Q: The target is the cell shape determination protein CcmA from Pseudomonadota, possibly just one domain of it: MESHGGKIEGPFAVDRDLTIHGMVAGQATVRSGCRLVLRGTVTSDLVIEPGAYAAVHGMVNGTVINQGGHVEIHGMVGAVVDTAPSSRTVIAHGAVITRRT

The starting minibinder is: ESKKEEELKKELIKIAKKQKFSEEMIASLLKRAVSKSEKEEGVRGLKIFLKEAKDNGGISEEEFEKYLKMLEDLVNQ

Predicted complex (target, then binder):
Amino acid sequence: MESHGGKIEGPFAVDRDLTIHGMVAGQATVRSGCRLVLRGTVTSDLVIEPGAYAAVHGMVNGTVINQGGHVEIHGMVGAVVDTAPSSRTVIAHGAVITRRT
Amino acid sequence: ESKKEEELKKELIKIAKKQKFSEEMIASLLKRAVSKSEKEEGVRGLKIFLKEAKDNGGISEEEFEKYLKMLEDLVNQ
């Protein structure tokens, strides 16, 4: 799987299987059919398209918006919103959700 | 609220500004960390925040260890 360790200015589209170790300054979007492993930070929202996959081990300062993919939250995120019946979001033991409504 | 809590809060807010993290969420995590009911979650969130700040080059390894120590001292009183 391809790795990226630097800073990326958002908005940024994940359009191939990718591991991010650095920072996306802004929004990141995981395209359908693509897999993201986030070990770094997204400073705004993380959007998951239908049929996309994301594993969040690092930090999402904004909202994880799951539009119909599979998301696993292991790290820290601001909030989680599932917007489709096909959205599958798993919040692992030890994950931190910072905004509570 | 103790002097230790205010001192740590000021340092964490400075880090959050540099790293473009939400200052309000950091303050909320600190309040959780000193509470009885949400201490574990608050401490865990702040440790994740500090580790991300270190890994992104926002603080040094020495600063990271210092802030972890301050957090542990604060929550174990």

A: Nothing here has been assayed, so every structure and every effect on binding is a model's prediction.

Q: I only have budget for variants predicted to improve binding. Does the binder mutation F21W qualify?

A: It doesn't; predicted binding goes down. The binder's F21 sits in a loop and rests against the target's T41 and M59. Tryptophan keeps those contacts and extends to V60 and N61, so it touches more of the target and still fares worse. The larger ring may fit awkwardly. The starting design remains the baseline.

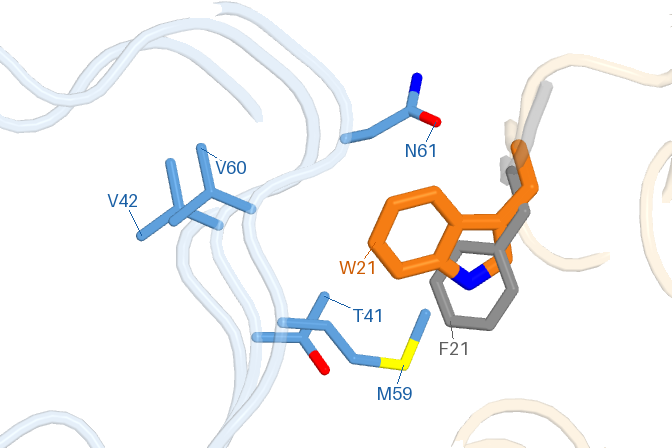
F21W beside the target's T41, M59, V60 and N61, with the old side chain gray, the new one orange and target residues blue. These views use one predicted model apiece and draw its polar contacts as dashes; the description keeps to bonds found in a majority of the models.

Q: Up, down, or flat: predicted binding after F21I?

A: Up, by a wide margin. Isoleucine gives up the target's T41, keeps M59 and gains N61. Its binder neighbors also engage: K20 meets the target's T43, M25 leans on N61, and S22 adds a side-chain hydrogen bond to N61. A compact, branched side chain plausibly lets the whole loop settle. F21I joins the baseline.

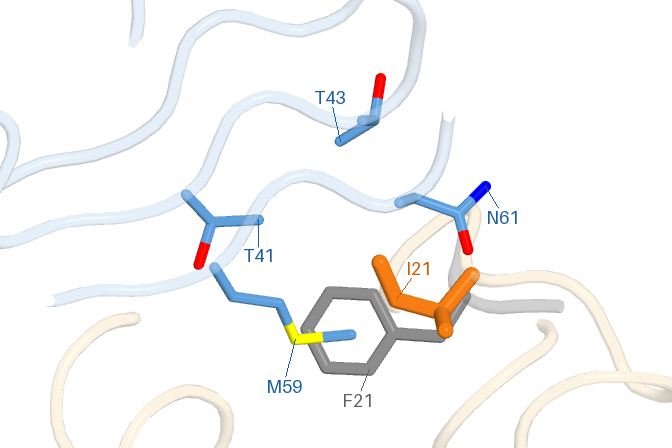
F21I with the target's T41, T43, M59 and N61.

Q: Is N56F expected to let the binder engage the target more strongly?

A: No, less strongly. N56, in the binder's third helix, lies against the target's M23 and hydrogen-bonds to T41. Phenylalanine keeps M23 and reaches K7 and G22, but cannot make that bond. The added nonpolar surface apparently doesn't make up for replacing a small polar residue, so N56 stays.

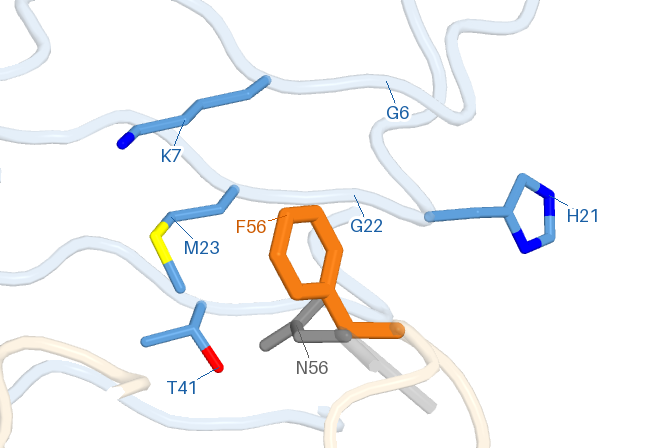
N56F near the target's K7, G22, M23 and T41.

Q: Is predicted binding preserved in the N56H variant?

A: No, it's greatly reduced. Histidine keeps both the M23 contact and the hydrogen bond to the target's T41, so that bond alone isn't enough. Like phenylalanine, it reaches the target's G22. Meanwhile the binder's K20 leaves T43 and its S22 loses the side-chain bond to N61, suggesting that bulk here shifts how the binder sits.

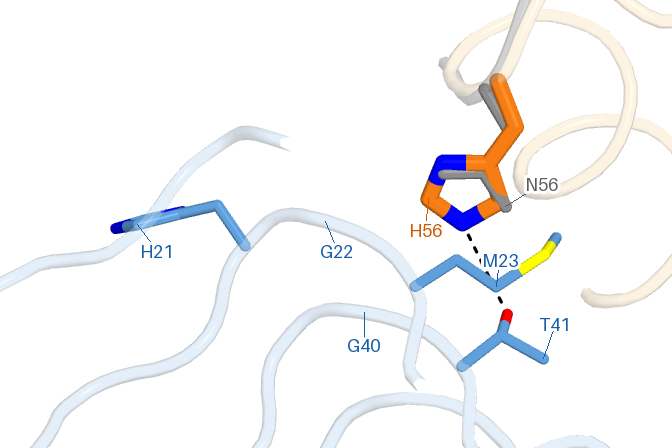
N56H with the target's G22, M23 and T41.

Q: With E38P, is modelled binding tightened or loosened?

A: Loosened considerably, by the look of it. E38, in a binder loop, forms a salt bridge with the target's R100, while proline makes no lasting contact. The binder also loses hydrogen bonds from S22 to the target's N61 and from S28 to the T98 backbone, and E52 comes off M59. Such scattered losses suggest that proline's rigid backbone distorts the loop.

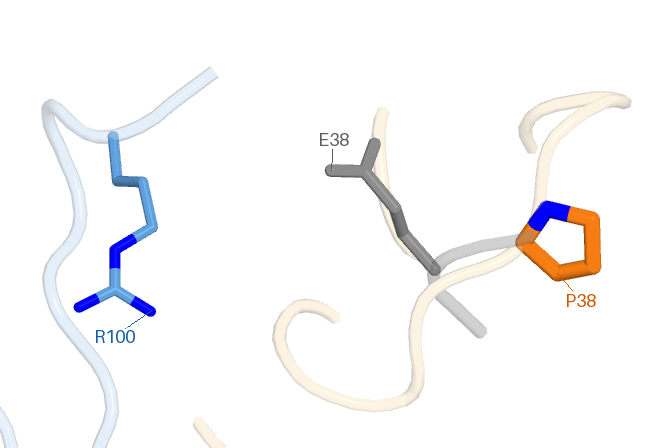
E38P and the target's R100.

Q: Should the R44Q variant bind worse than the baseline?

A: Yes, it is predicted to be far worse. From the third helix, the binder's R44 lies along the target's G94 and V96 and hydrogen-bonds to the G94 backbone. Glutamine retains only V96, and the bonds made by the binder's S22 side chain and S28 go too. Arginine's reach and hydrogen-bonding tip seem to secure this edge of the interface.

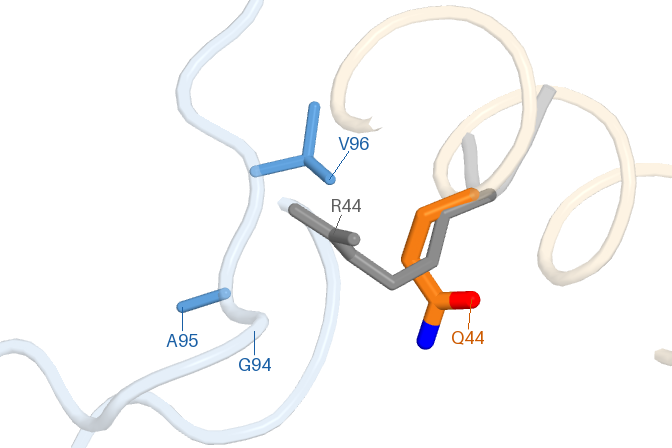
R44Q beside the target's G94, A95 and V96.

Q: Does S22A qualify as a predicted improvement?

A: It doesn't; binding is expected to fall. The binder's S22 holds the target's N61 through both backbone and side chain. Alanine keeps the backbone bond but has no hydroxyl, and the binder's K20 also slips off the target's T43. The hydroxyl probably helps pin this loop in place.

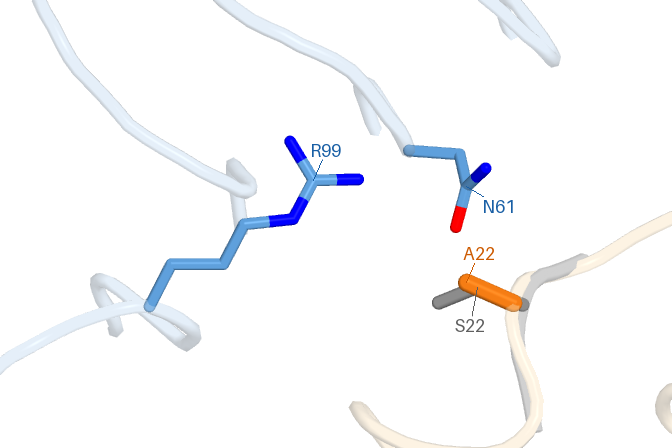
S22A with the target's N61 and R99.

Q: After E41L, is computed binding up, down, or flat?

A: Sharply down. E41, in the binder's third helix, touches the target's V96 and pairs with R100. Leucine keeps V96 but has no charge for the salt bridge. The binder also loses the bonds from its S22 side chain and S28, and its M25 parts from the target's M59. A nonpolar residue seems ill suited here, even beside a valine.

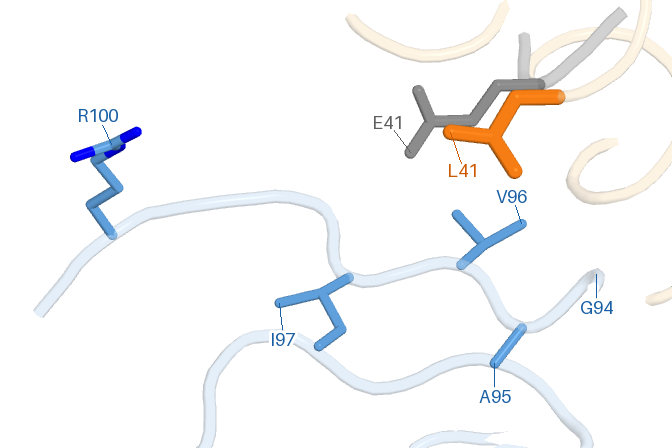
E41L near the target's V96 and R100.

Q: Will N56L give stronger engagement in the model?

A: No, weaker. Leucine contacts the target's G22 and M23 but drops the hydrogen bond to T41, and the binder's S22 loses its side-chain bond to N61. Phenylalanine, histidine and leucine all reach G22 and all fare worse, which suggests limited room at this position.

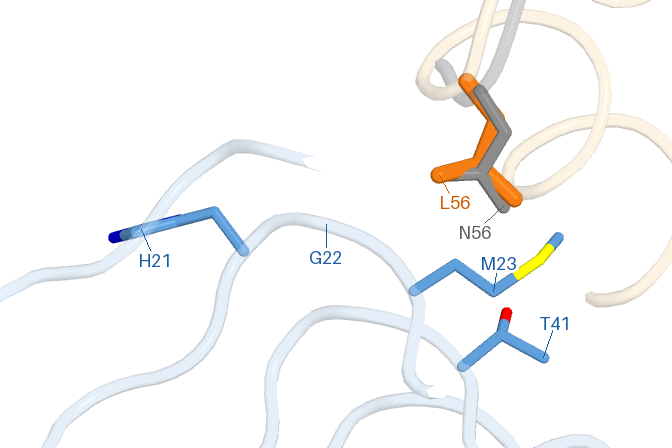
N56L with the target's G22, M23 and T41.

Q: Does the E38L variant preserve predicted binding?

A: Yes, essentially. Leucine gives up the salt bridge to the target's R100 and makes no stable contact of its own, yet the rest of the interface holds. That bridge therefore looks dispensable, and proline's cost more likely came from its backbone. With nothing gained, the baseline keeps E38.

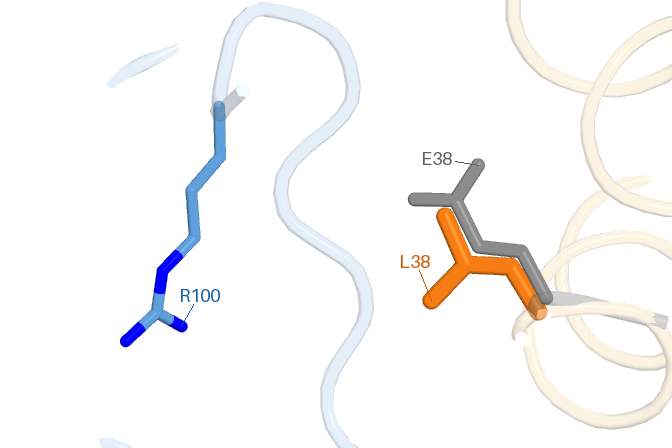
E38L and the target's R100.

Q: Is E41P predicted to tighten or loosen binding?

A: To loosen it. Proline loses the salt bridge to the target's R100 and only grazes V96, while the binder's S22 again loses its side-chain bond to N61. As with leucine, removing the charged side chain may be the cost, though the contacts don't explain why proline does less harm.

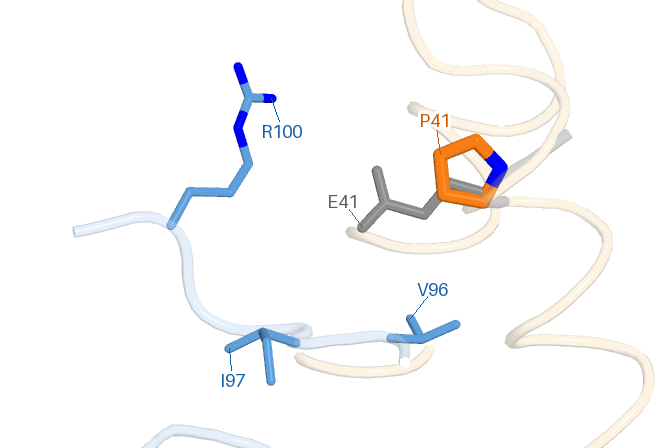
E41P beside the target's V96, I97 and R100.

Q: In deciding what to keep, should I expect A27E to bind worse than the baseline?

A: No, it is predicted to bind better. Position 27 is in the binder's second helix, and neither alanine nor glutamate makes a persistent contact with the target. The contacts don't explain the gain, though an indirect effect on the helix or on overall charge is possible. The baseline becomes F21I+A27E.

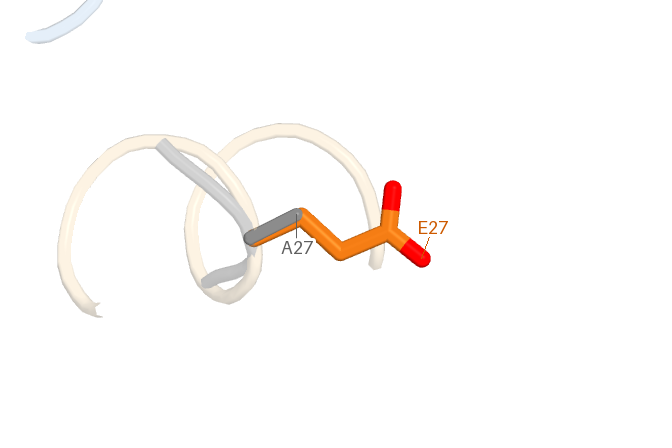
A27E, with no target residue close enough to be drawn.

Q: Would S28E fit a budget reserved for predicted gains?

A: It would; computed binding goes up. In the second helix, the binder's S28 hydrogen-bonds to the backbone of the target's T98. Glutamate instead lies against T98 and forms a salt bridge with R100, while the binder's E52 gains a bond to the target's T41 backbone.

There are trades: the binder's E41 loses its bridge to R100, R32 stops packing against R100, and R44 leaves V96. Position 28 may simply be a better place from which to pair with that arginine. The baseline is now F21I+A27E+S28E.

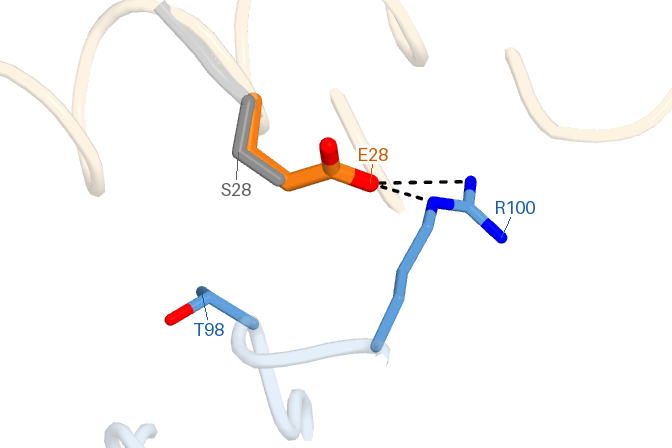
S28E with the target's T98 and R100.

Q: Up, down, or flat for I21L, according to the predictions?

A: Down. Leucine keeps the target's M59 and N61 and adds T43. But the neighboring contacts that arrived with isoleucine disappear: the binder's K20 with T43, and its M25 and S22 side chain with N61. The two residues are isomers, so shape seems to matter, with branching near the backbone suiting this loop. I21 stays.

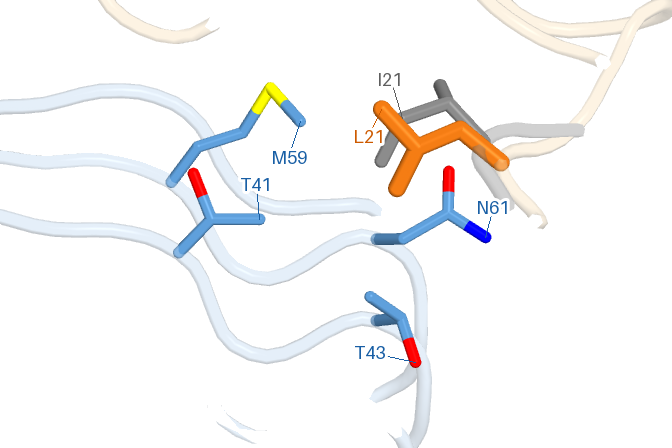
I21L among the target's T41, T43, M59 and N61.

Q: Should R32D make the binder engage more strongly?

A: No, the prediction is for much weaker binding. R32, in the binder's second helix, hydrogen-bonds to the backbone of the target's I97 and T98, despite sitting near the like-charged R100. Aspartate turns that repulsion into a salt bridge but forfeits the backbone bonds. The binder's E41 regains R100 while E28 loses it, and E52 loses its bond to the target's T41 backbone. Arginine's hold on the backbone appears to be worth more than the charge match.

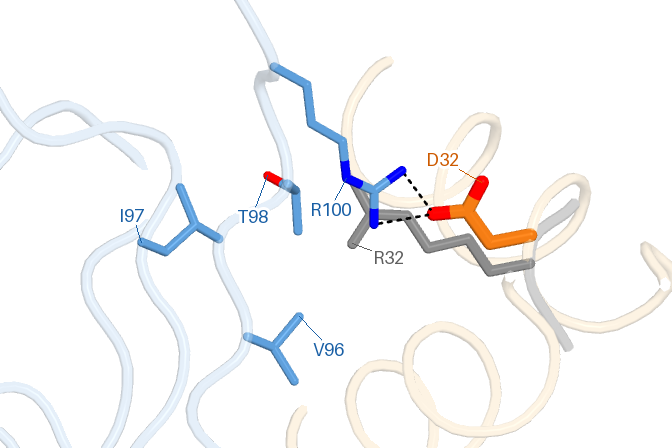
R32D near the target's I97, T98 and R100.

Q: Is modelled binding preserved with E41K?

A: Yes, it's essentially unchanged. In this baseline the binder's E41 only touches the target's V96, so there is no salt bridge to lose. Lysine trades that contact for hydrogen bonds to the backbone of the target's H93 and A95, while the binder's K31 comes close to the like-charged R100. These effects may cancel. Leucine and proline were tried when E41 still paired with R100, so they aren't directly comparable. The baseline keeps E41.

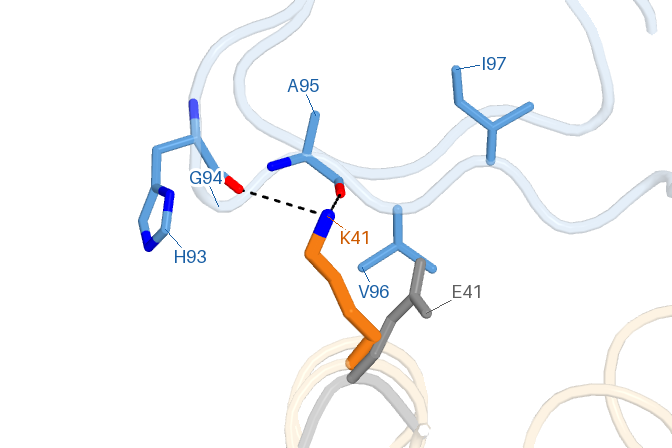
E41K with the target's H93, A95 and V96.

Q: Which design comes out best overall?

A: F21I+A27E+S28E, which is predicted to bind far better than the starting design and has a confidently modelled interface: ESKKEEELKKELIKIAKKQKISEEMIEELLKRAVSKSEKEEGVRGLKIFLKEAKDNGGISEEEFEKYLKMLEDLVNQ

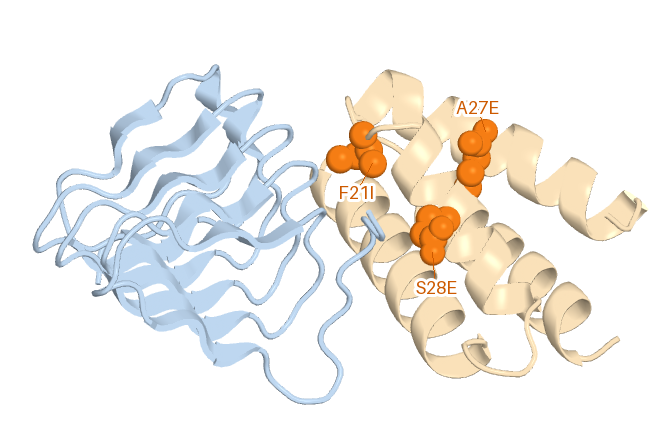
The whole final complex, with the target pale blue, the binder pale orange and the side chains that differ from the start as orange spheres.

Q: What does this target want from a binder?

A: Against the target's M59 and N61, the predictions favor a compact isoleucine at binder position 21 over leucine or an aromatic ring, with serine at 22 bonding to N61. That side-chain bond vanishes in many of the weaker variants.

Along the target's G94 to T98 stretch, they favor arginines at binder positions 32 and 44 that hydrogen-bond to the backbone. Glutamate at 28 is a favored partner for the target's R100, whereas the bridge from 38 seems optional. Glutamate at 27 also helps, for reasons the contacts don't reveal.

In the model, the binder's M25, L29 and I48 cover the target's M76, and its E52 bonds to the target's T41, though none of these was varied. Position 56 prefers a small polar asparagine beside the target's M23, and position 41 appears to suit a long charged side chain.

The predictions argue against extra bulk at binder positions 21 and 56, proline at 38 or 41, leucine at 41, and sacrificing R32's backbone bonds for a salt bridge.